Notebook: a nanobody against the effector-associated constant component EACC1 from Streptomyces

Target, EACC1 (possibly one domain of the full protein): MDIGGAVATAEISVLSEAPVADAESLTGWLTGESELVGRVGRTGLPPGPGELGSVLDTVTVALGTGGTITALIASLRTWLAHPRRSDIRLKVRREGGPTVEIDGKRVKRADVEKMLRLALEEDQEQHQDPGTGE
Starting nanobody, numbered sequentially along the chain: QVKLQESGGGLVQPGESLTLSCAVSVRISDLNQAGWYRQAPGKQREMVASIFDSGATIYLDSVKGRFTVSRDNTKNTVKLQMNSLKPEDTAIYYCNASKTTPRGTYDYWGQGTQVTVSS

Computed backbone of the complex, before any changes:
Amino acid sequence: MDIGGAVATAEISVLSEAPVADAESLTGWLTGESELVGRVGRTGLPPGPGELGSVLDTVTVALGTGGTITALIASLRTWLAHPRRSDIRLKVRREGGPTVEIDGKRVKRADVEKMLRLALEEDQEQHQDPGTGE
Amino acid sequence: QVKLQESGGGLVQPGESLTLSCAVSVRISDLNQAGWYRQAPGKQREMVASIFDSGATIYLDSVKGRFTVSRDNTKNTVKLQMNSLKPEDTAIYYCNASKTTPRGTYDYWGQGTQVTVSS
Repeated sequence: MDIGGAVATAEISVLSEAPVADAESLTGWLTGESELVGRVGRTGLPPGPGELGSVLDTVTVALGTGGTITALIASLRTWLAHPRRSDIRLKVRREGGPTVEIDGKRVKRADVEKMLRLALEEDQEQHQDPGTGE
Repeated sequence: QVKLQESGGGLVQPGESLTLSCAVSVRISDLNQAGWYRQAPGKQREMVASIFDSGATIYLDSVKGRFTVSRDNTKNTVKLQMNSLKPEDTAIYYCNASKTTPRGTYDYWGQGTQVTVSS
């Protein structure tokens, strides 16, 4: 089987009063994680209707292996748990997957990991057996 | 101990609609997330739609705009409205729910209901 080079990329867009600065903070945080070294980058979203050009408010992560995804989820959860930011929201997606918006101030802590897994993981079959709830 | 029971599956023609329903044995407000997965023969199970206690929803890109997930706390049900059905939507659809406790996150699954879209 031929693996066609880089695997999927996660995009984490920062929505805040200072999105470029917060994206820079997130980049530094993720780069400190050993499983993510060399995989973290920056980009901007294309402008929407009524918006001026791109800003560098988006962190990208090359997802490689399942260990990369696990590390990214844990690192994002911990970063969002820090109380020093009052109005940060993250928009998380991977290529071909759903887009998940997480409001760091309002999201229940119990939900964060599940939301991130829905955005970033492709396959959950190994965890559950359908139809055996008894 | 949470039990989920799907209903509403069936055979339809392309372009038609179906509504799936999932009866939940506990208060839906006691669950963090509920939603729908599907599995076609020979394929991996995939998330179709999810709804959280907050009201936030997440959809598989290929169904966005056609499918709507909702919950009814009064009737303790989770519903999936499926419009503009296509043959590629043919699958067994499973109701799923999650509850997070201090000891971990637990996932619950229904038995599945068949949806078949044929020309």

Every structure and every binding effect described here is computed, and none has been measured.

Round 1. The change is S98->D, in CDR3 of the starting design, which serves as the first parent. It is predicted to bind worse, and the parent stays as it is. In the parent, S98 only grazes the target's K114, a lysine on a helix. An acid there could in principle pair with that lysine, but the variant's modelled placement is too uncertain to show whether it does. One possible reason is that K114 is already engaged, since the binder's D107 forms a salt bridge with it. The contacts do not settle the matter.

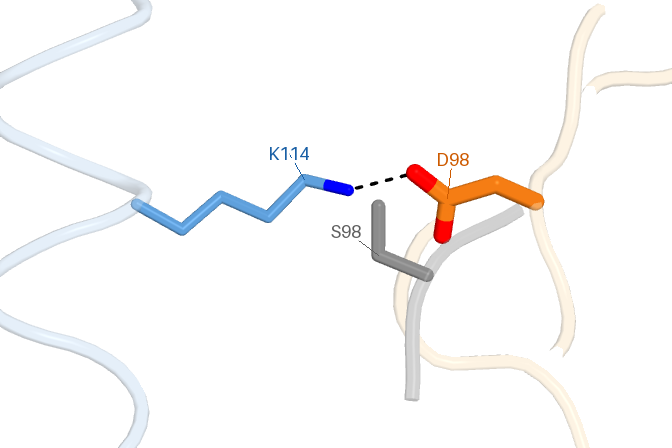
S98->D in close-up, with the old side chain in gray, the new one in orange and the target's K114 in blue. In every panel, a dashed line is a polar contact in that particular model; the text goes by what most predictions agree on, which may be fewer bonds.

Round 2. Two CDR2 changes come together, S50->N and Y59->R. The pair is predicted to destabilize the complex, so neither is kept. In the parent, S50 lightly touches the target's L118, a greasy helix residue, and Y59 lightly touches the target's P98, in a loop. The model gives no dependable position for the new side chains. Both changes put a larger or charged polar group beside a nonpolar neighbor, which may be unfavorable, but the round cannot say which of them matters more.

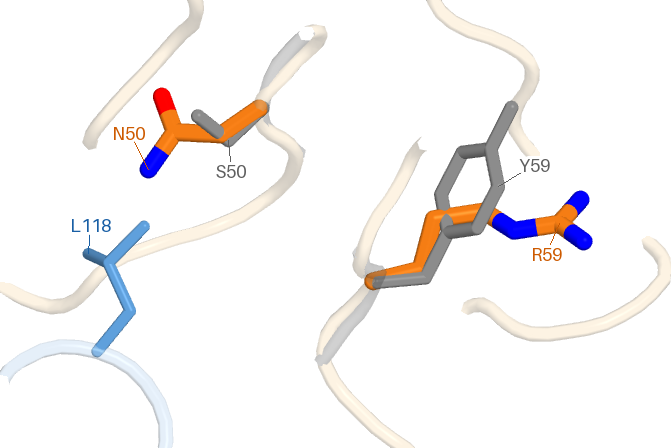
S50->N and Y59->R, with the variant laid onto the earlier design's pose and the target's L118 drawn.

Round 3. Y59->K in CDR2 is paired with S98->G in CDR3, again on the starting design. This variant is predicted to bind worse than the parent, which is retained. Y59 has its slight contact with the target's P98, and S98 its slight contact with the target's K114. Lysine swaps an aromatic ring for a flexible charged chain, while glycine removes the side chain altogether. Both could weaken the contact surface, though the predicted pose is too unsure to confirm it, and the two effects cannot be separated.

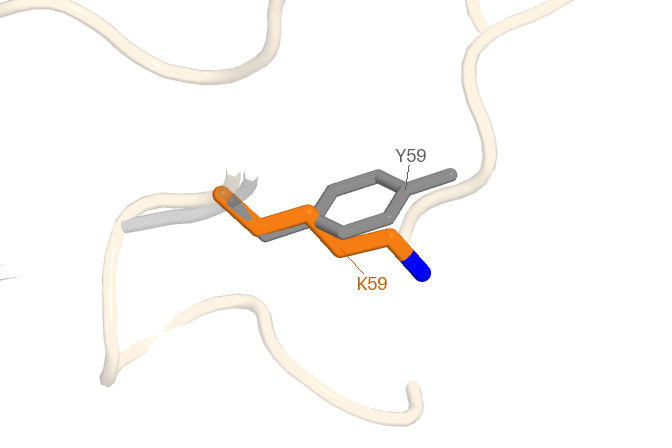
Y59->K, with the variant laid onto the earlier design's pose and no target residue close enough to be drawn.

Round 4. S50->W is a single change in CDR2. The complex is predicted to be destabilized by it, and the parent carries on unchanged. The small S50 sits near the target's L118 with only a light touch. Tryptophan is nonpolar enough to suit a leucine, so polarity offers no objection. Its bulk may be the difficulty, if the space beside L118 is tight, but no trustworthy pose emerges to test that idea.

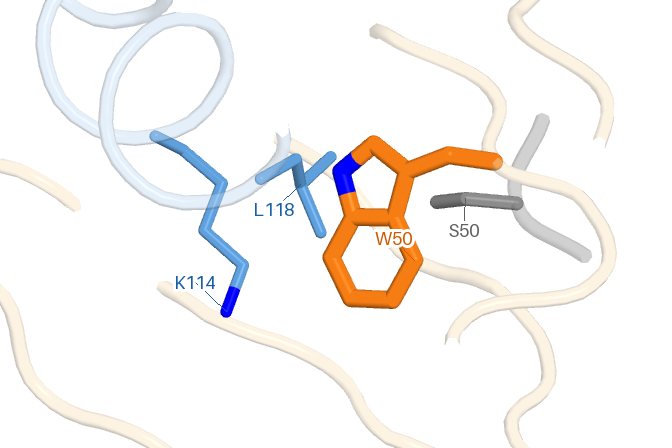
S50->W in close-up, with the target's K114 and L118 drawn.

Round 5. A56->G trims a CDR2 side chain to nothing. It is predicted to bind worse, and A56 stays. In the parent, this alanine makes a faint contact with the target's M115, a nonpolar helix residue. Glycine cannot offer even that small methyl group, and it also makes the loop more flexible. Either could plausibly cost something, but the model does not place the variant firmly enough to tell.

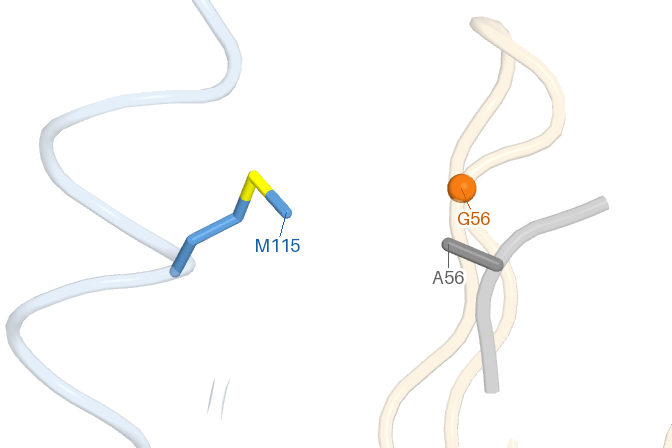
A56->G in close-up, with the target's M115 drawn.

Round 6. N32->S and Q33->S shorten two neighboring CDR1 side chains. Together they are predicted to destabilize the complex, and the parent keeps both original residues. There, N32 hydrogen-bonds to the target's D111, and Q33 lies against the target's K114, both on the same helix. Serine is polar but short, so it may fail to reach what the longer side chains reach. With no reliable pose for the variant, this remains an inference, and the loss cannot be assigned to either position.

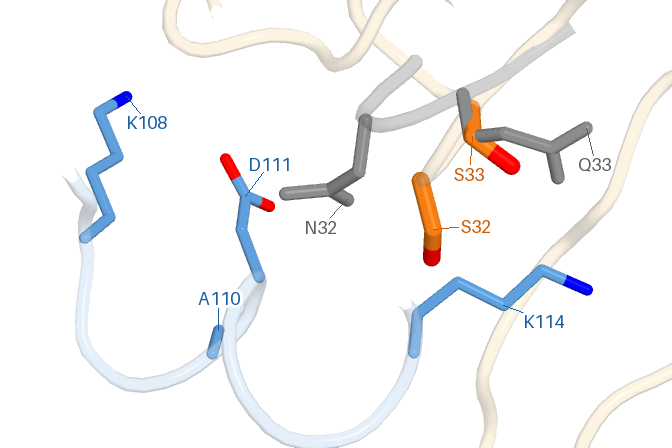
N32->S and Q33->S in close-up, with the target's K108, A110, D111 and K114 drawn.

Round 7. At the CDR3 position T100, the change is T100->H. Its predicted binding is worse, so the threonine remains. T100's side chain hydrogen-bonds to the backbone of the target's A110 and also rests against that residue. Histidine brings a ring, but perhaps not enough new contact to repay the loss of this arrangement. The variant's pose is not clear enough to show what the ring does.

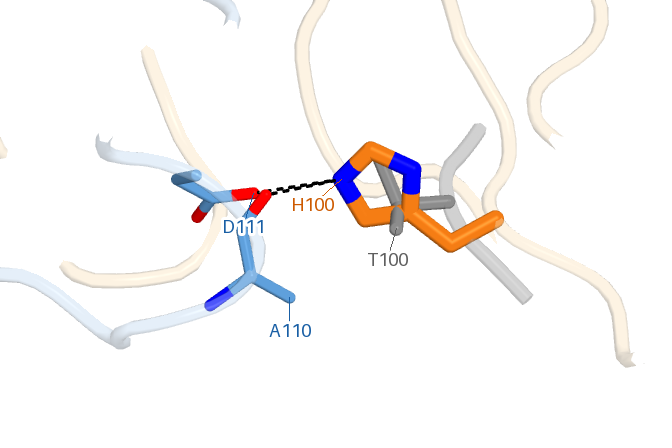
T100->H in close-up, with the target's A110 and D111 drawn.

Round 8. A56->I enlarges the CDR2 side chain that faces the target's M115. The complex is predicted to be far more stable, and I56 enters the parent. Where A56 hardly reached the target, I56 packs against M115 and the neighboring R106. The likely reason is that a larger nonpolar side chain covers more of the nonpolar methionine. Elsewhere, the binder's framework residue R45 now lies against the target's D123, a pairing of opposite charges.

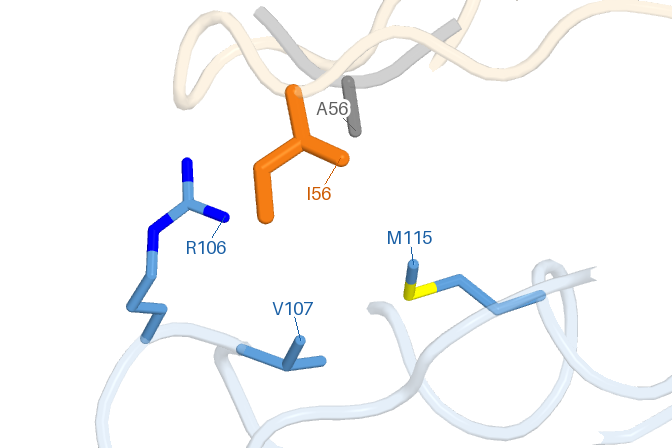
A56->I in close-up, with the target's R106, V107 and M115 drawn.

Round 9. On the parent carrying I56, Q33->Y in CDR1 and T100->W in CDR3 are made together. The pair is predicted to bind better, and both join the parent. Y33 keeps the contact with the target's K114 and adds L118, while W100 gives up the hydrogen bond to A110's backbone and packs on D111 and K114. There are costs: the binder's D107 loses its salt bridges with the target's K114 and R117, and the binder's D53 comes near the like-charged D111. Broad aromatic surface over the helix may outweigh them, but the credit cannot be divided between the two changes.

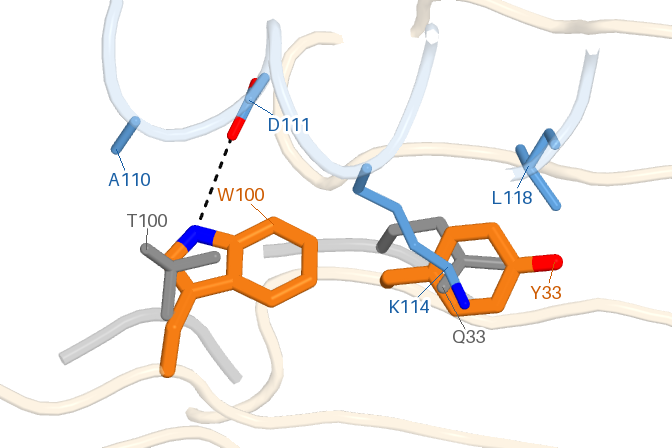
T100->W and Q33->Y in close-up, with the target's A110, D111, K114 and L118 drawn.

Round 10. I56->P replaces one nonpolar CDR2 side chain with another. Predicted binding is about the same, so the parent keeps I56. Proline still packs on the target's M115, but the light contacts with R106 and V107 go. Around it, the binder's S54 gains a hydrogen bond to the target's D111, while D53 loses its salt bridge with the target's K108 and moves out of D111's reach. These gains and losses may roughly cancel.

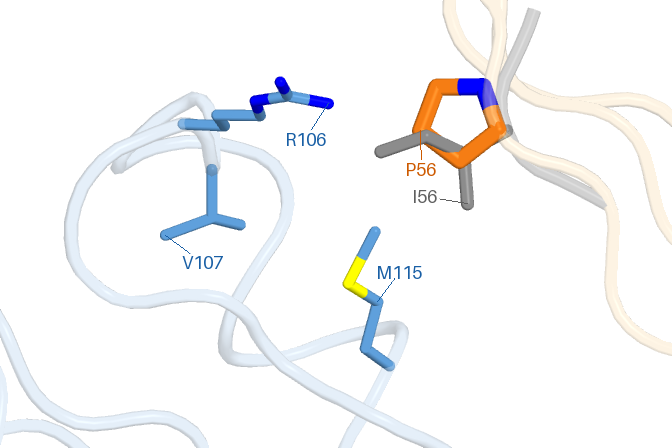
I56->P in close-up, with the target's R106, V107 and M115 drawn.

Round 11. S98->D is made again, now on the parent with Y33, I56 and W100. This time it is predicted to stabilize the complex, and D98 is carried forward. S98 merely brushed the target's K114; D98 forms a salt bridge with it. The same change fared worse on the starting design, where D107 held K114. That contact is gone from the present parent, so the lysine may now be free for a new acidic partner. S54 also gains a hydrogen bond to the target's D111, and W100 now touches A110 as well.

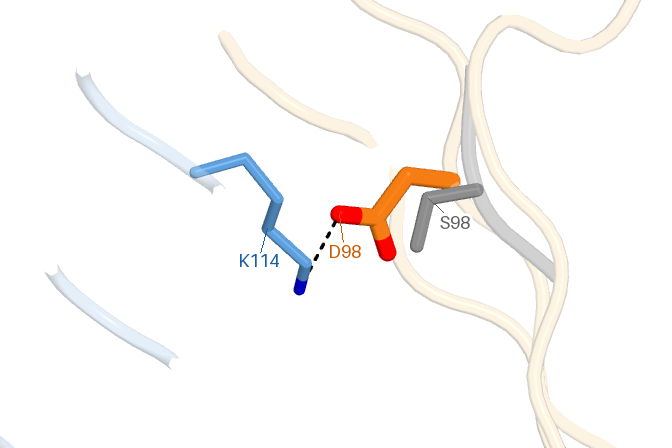
S98->D in close-up on the later parent, with the target's K114 drawn.

Round 12. F52->Y adds a single hydroxyl group to a CDR2 ring. It is predicted to bind far worse, and F52 stays in the parent. The phenylalanine packs against four residues of the target's helix: D111, K114, M115 and L118. Tyrosine keeps the aromatic ring, so the added polar group is the likely suspect, perhaps because it sits poorly among M115 and L118. The variant has no well-defined pose to confirm this.

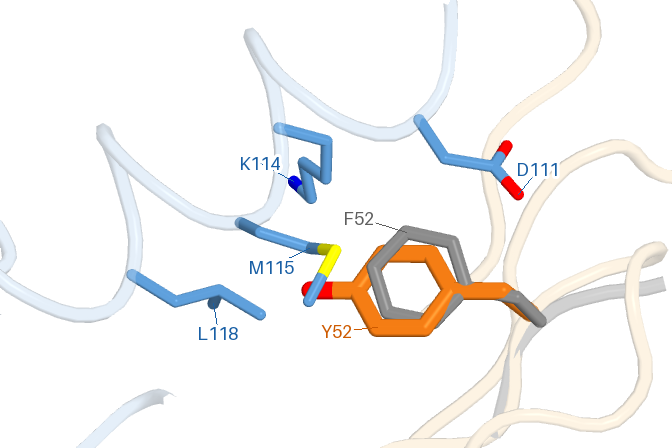
F52->Y, with the variant laid onto the earlier design's pose and the target's D111, K114, M115 and L118 drawn.

Round 13. D98->I exchanges the CDR3 acid for a nonpolar side chain. The complex is predicted to be strongly destabilized, and the parent retains D98. Isoleucine still packs on the target's K114, but it has no charge with which to form the salt bridge. The binder also shifts on the target, and Y33's contact with L118, S54's hydrogen bond to D111 and I56's packing on M115 all disappear. Losing the charge pair is a plausible trigger for the shift.

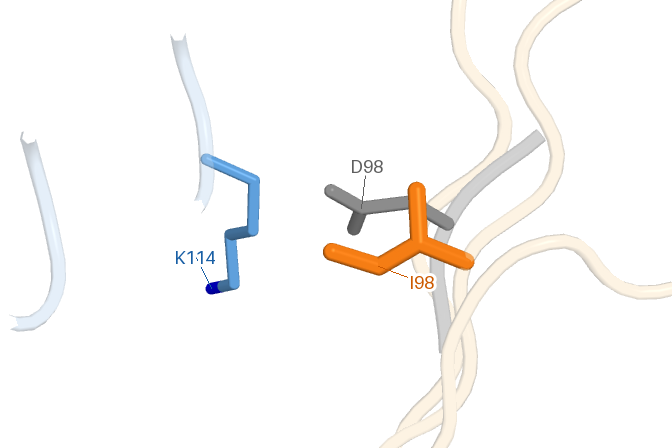
D98->I in close-up, with the target's K114 drawn.

Round 14. Y33->R in CDR1 and D53->E in CDR2 are tried as a pair. This variant is predicted to bind far worse, and neither change is kept. In the parent, Y33 packs on the target's K114 and L118, while D53 forms a salt bridge with the target's K108 despite lying near D111. Arginine would bring positive charge toward the positive K114, a probable penalty. Glutamate keeps D53's charge on a longer chain, with an effect that cannot be read separately, and the pose is unresolved.

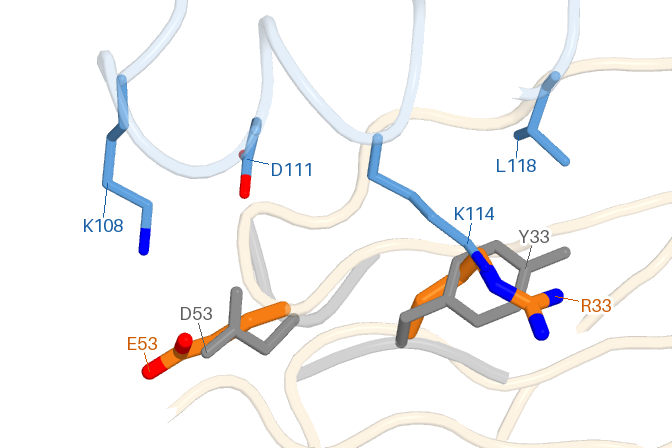
Y33->R and D53->E, with the variant laid onto the earlier design's pose and the target's K108, D111, K114 and L118 drawn.

Round 15. I56->V in CDR2 comes with D98->Q in CDR3. Their combination is predicted to destabilize the complex greatly, leaving the parent unchanged. I56 had packed on the target's V107 and M115, and D98 had paired with K114. After the change the binder shifts, neither new side chain holds a lasting contact, and I58 comes away from the target's P98. Glutamine is polar but uncharged, so it cannot restore the salt bridge, which may contribute. Valine's share is unknown.

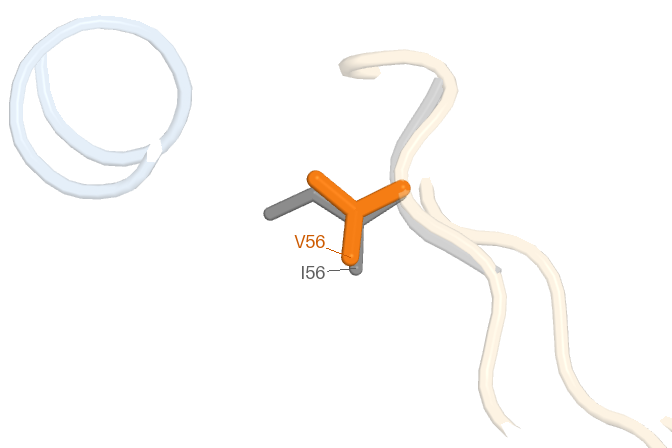
I56->V, with the old binder laid onto the new pose and no target residue close enough to be drawn.

Round 16. I56->P returns, this time beside K99->R in CDR3. The variant is predicted to bind about as well as the parent, which is kept. Proline holds on to the target's M115 but loses V107. S54 now packs on the target's K108, while D53 gives up its salt bridge with that lysine and its uneasy closeness to D111. Residue 99 has no lasting target contact before or after, and arginine keeps lysine's positive charge, so little effect from it would be expected.

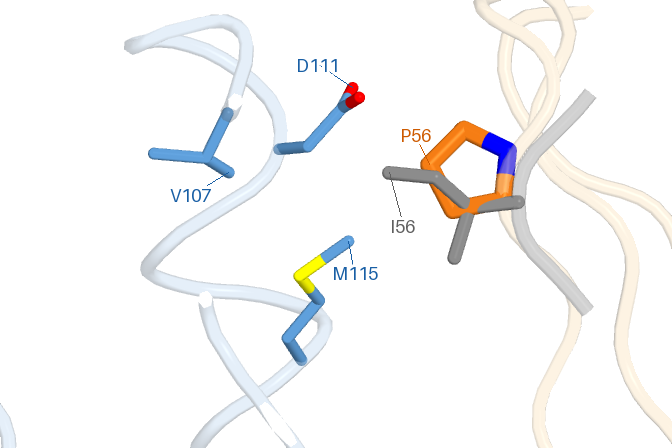
I56->P in close-up, with the target's V107, D111 and M115 drawn.

The best design is therefore the parent from round 11, which carries Q33->Y, A56->I, S98->D and T100->W. It is predicted to bind far better than the starting nanobody, though its modelled interface earns only moderate confidence.

Final design: QVKLQESGGGLVQPGESLTLSCAVSVRISDLNYAGWYRQAPGKQREMVASIFDSGITIYLDSVKGRFTVSRDNTKNTVKLQMNSLKPEDTAIYYCNADKWTPRGTYDYWGQGTQVTVSS

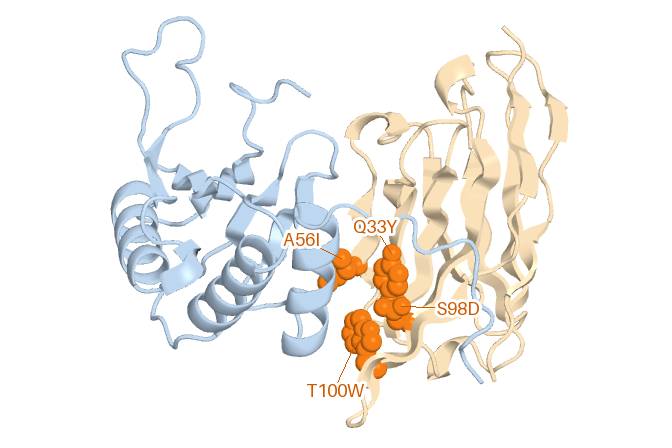
The whole final complex, with the target in pale blue, the binder in pale orange and the side chains that differ from the start as orange spheres.

What this target wants from a binder, as far as the predictions go, is a mostly nonpolar and aromatic surface against the helix bearing A110, D111, K114, M115 and L118, with acids placed to meet its lysines. At position 52, they favor phenylalanine over tyrosine. At position 56, they favor isoleucine over alanine and alanine over glycine, with proline about equal to isoleucine; valine was seen only alongside the loss of D98, so it remains unjudged. Tyrosine at 33 and tryptophan at 100 are favored as a pair, covering K114 and its neighbors, but their separate worth is unknown.

At position 98, the predictions favor an acid facing K114, though only once the surrounding contacts suit it: aspartate fares worse in the starting design and better after the other changes. With D98 in place, isoleucine there is strongly disfavored, and glutamine fares badly in company with valine at 56. D53 pairs with K108, but it also lies near the acidic D111, and keeping it unchanged is the cautious choice.

The predictions advise against enlarging S50 to tryptophan. They also give reason to avoid positive charge at 33 and 59, although each of those changes was tested only with a companion. I58 and M47, near P98, and D61, which hydrogen-bonds to T99, also contribute modelled contacts, but no alternatives were tried there, so their importance is untested.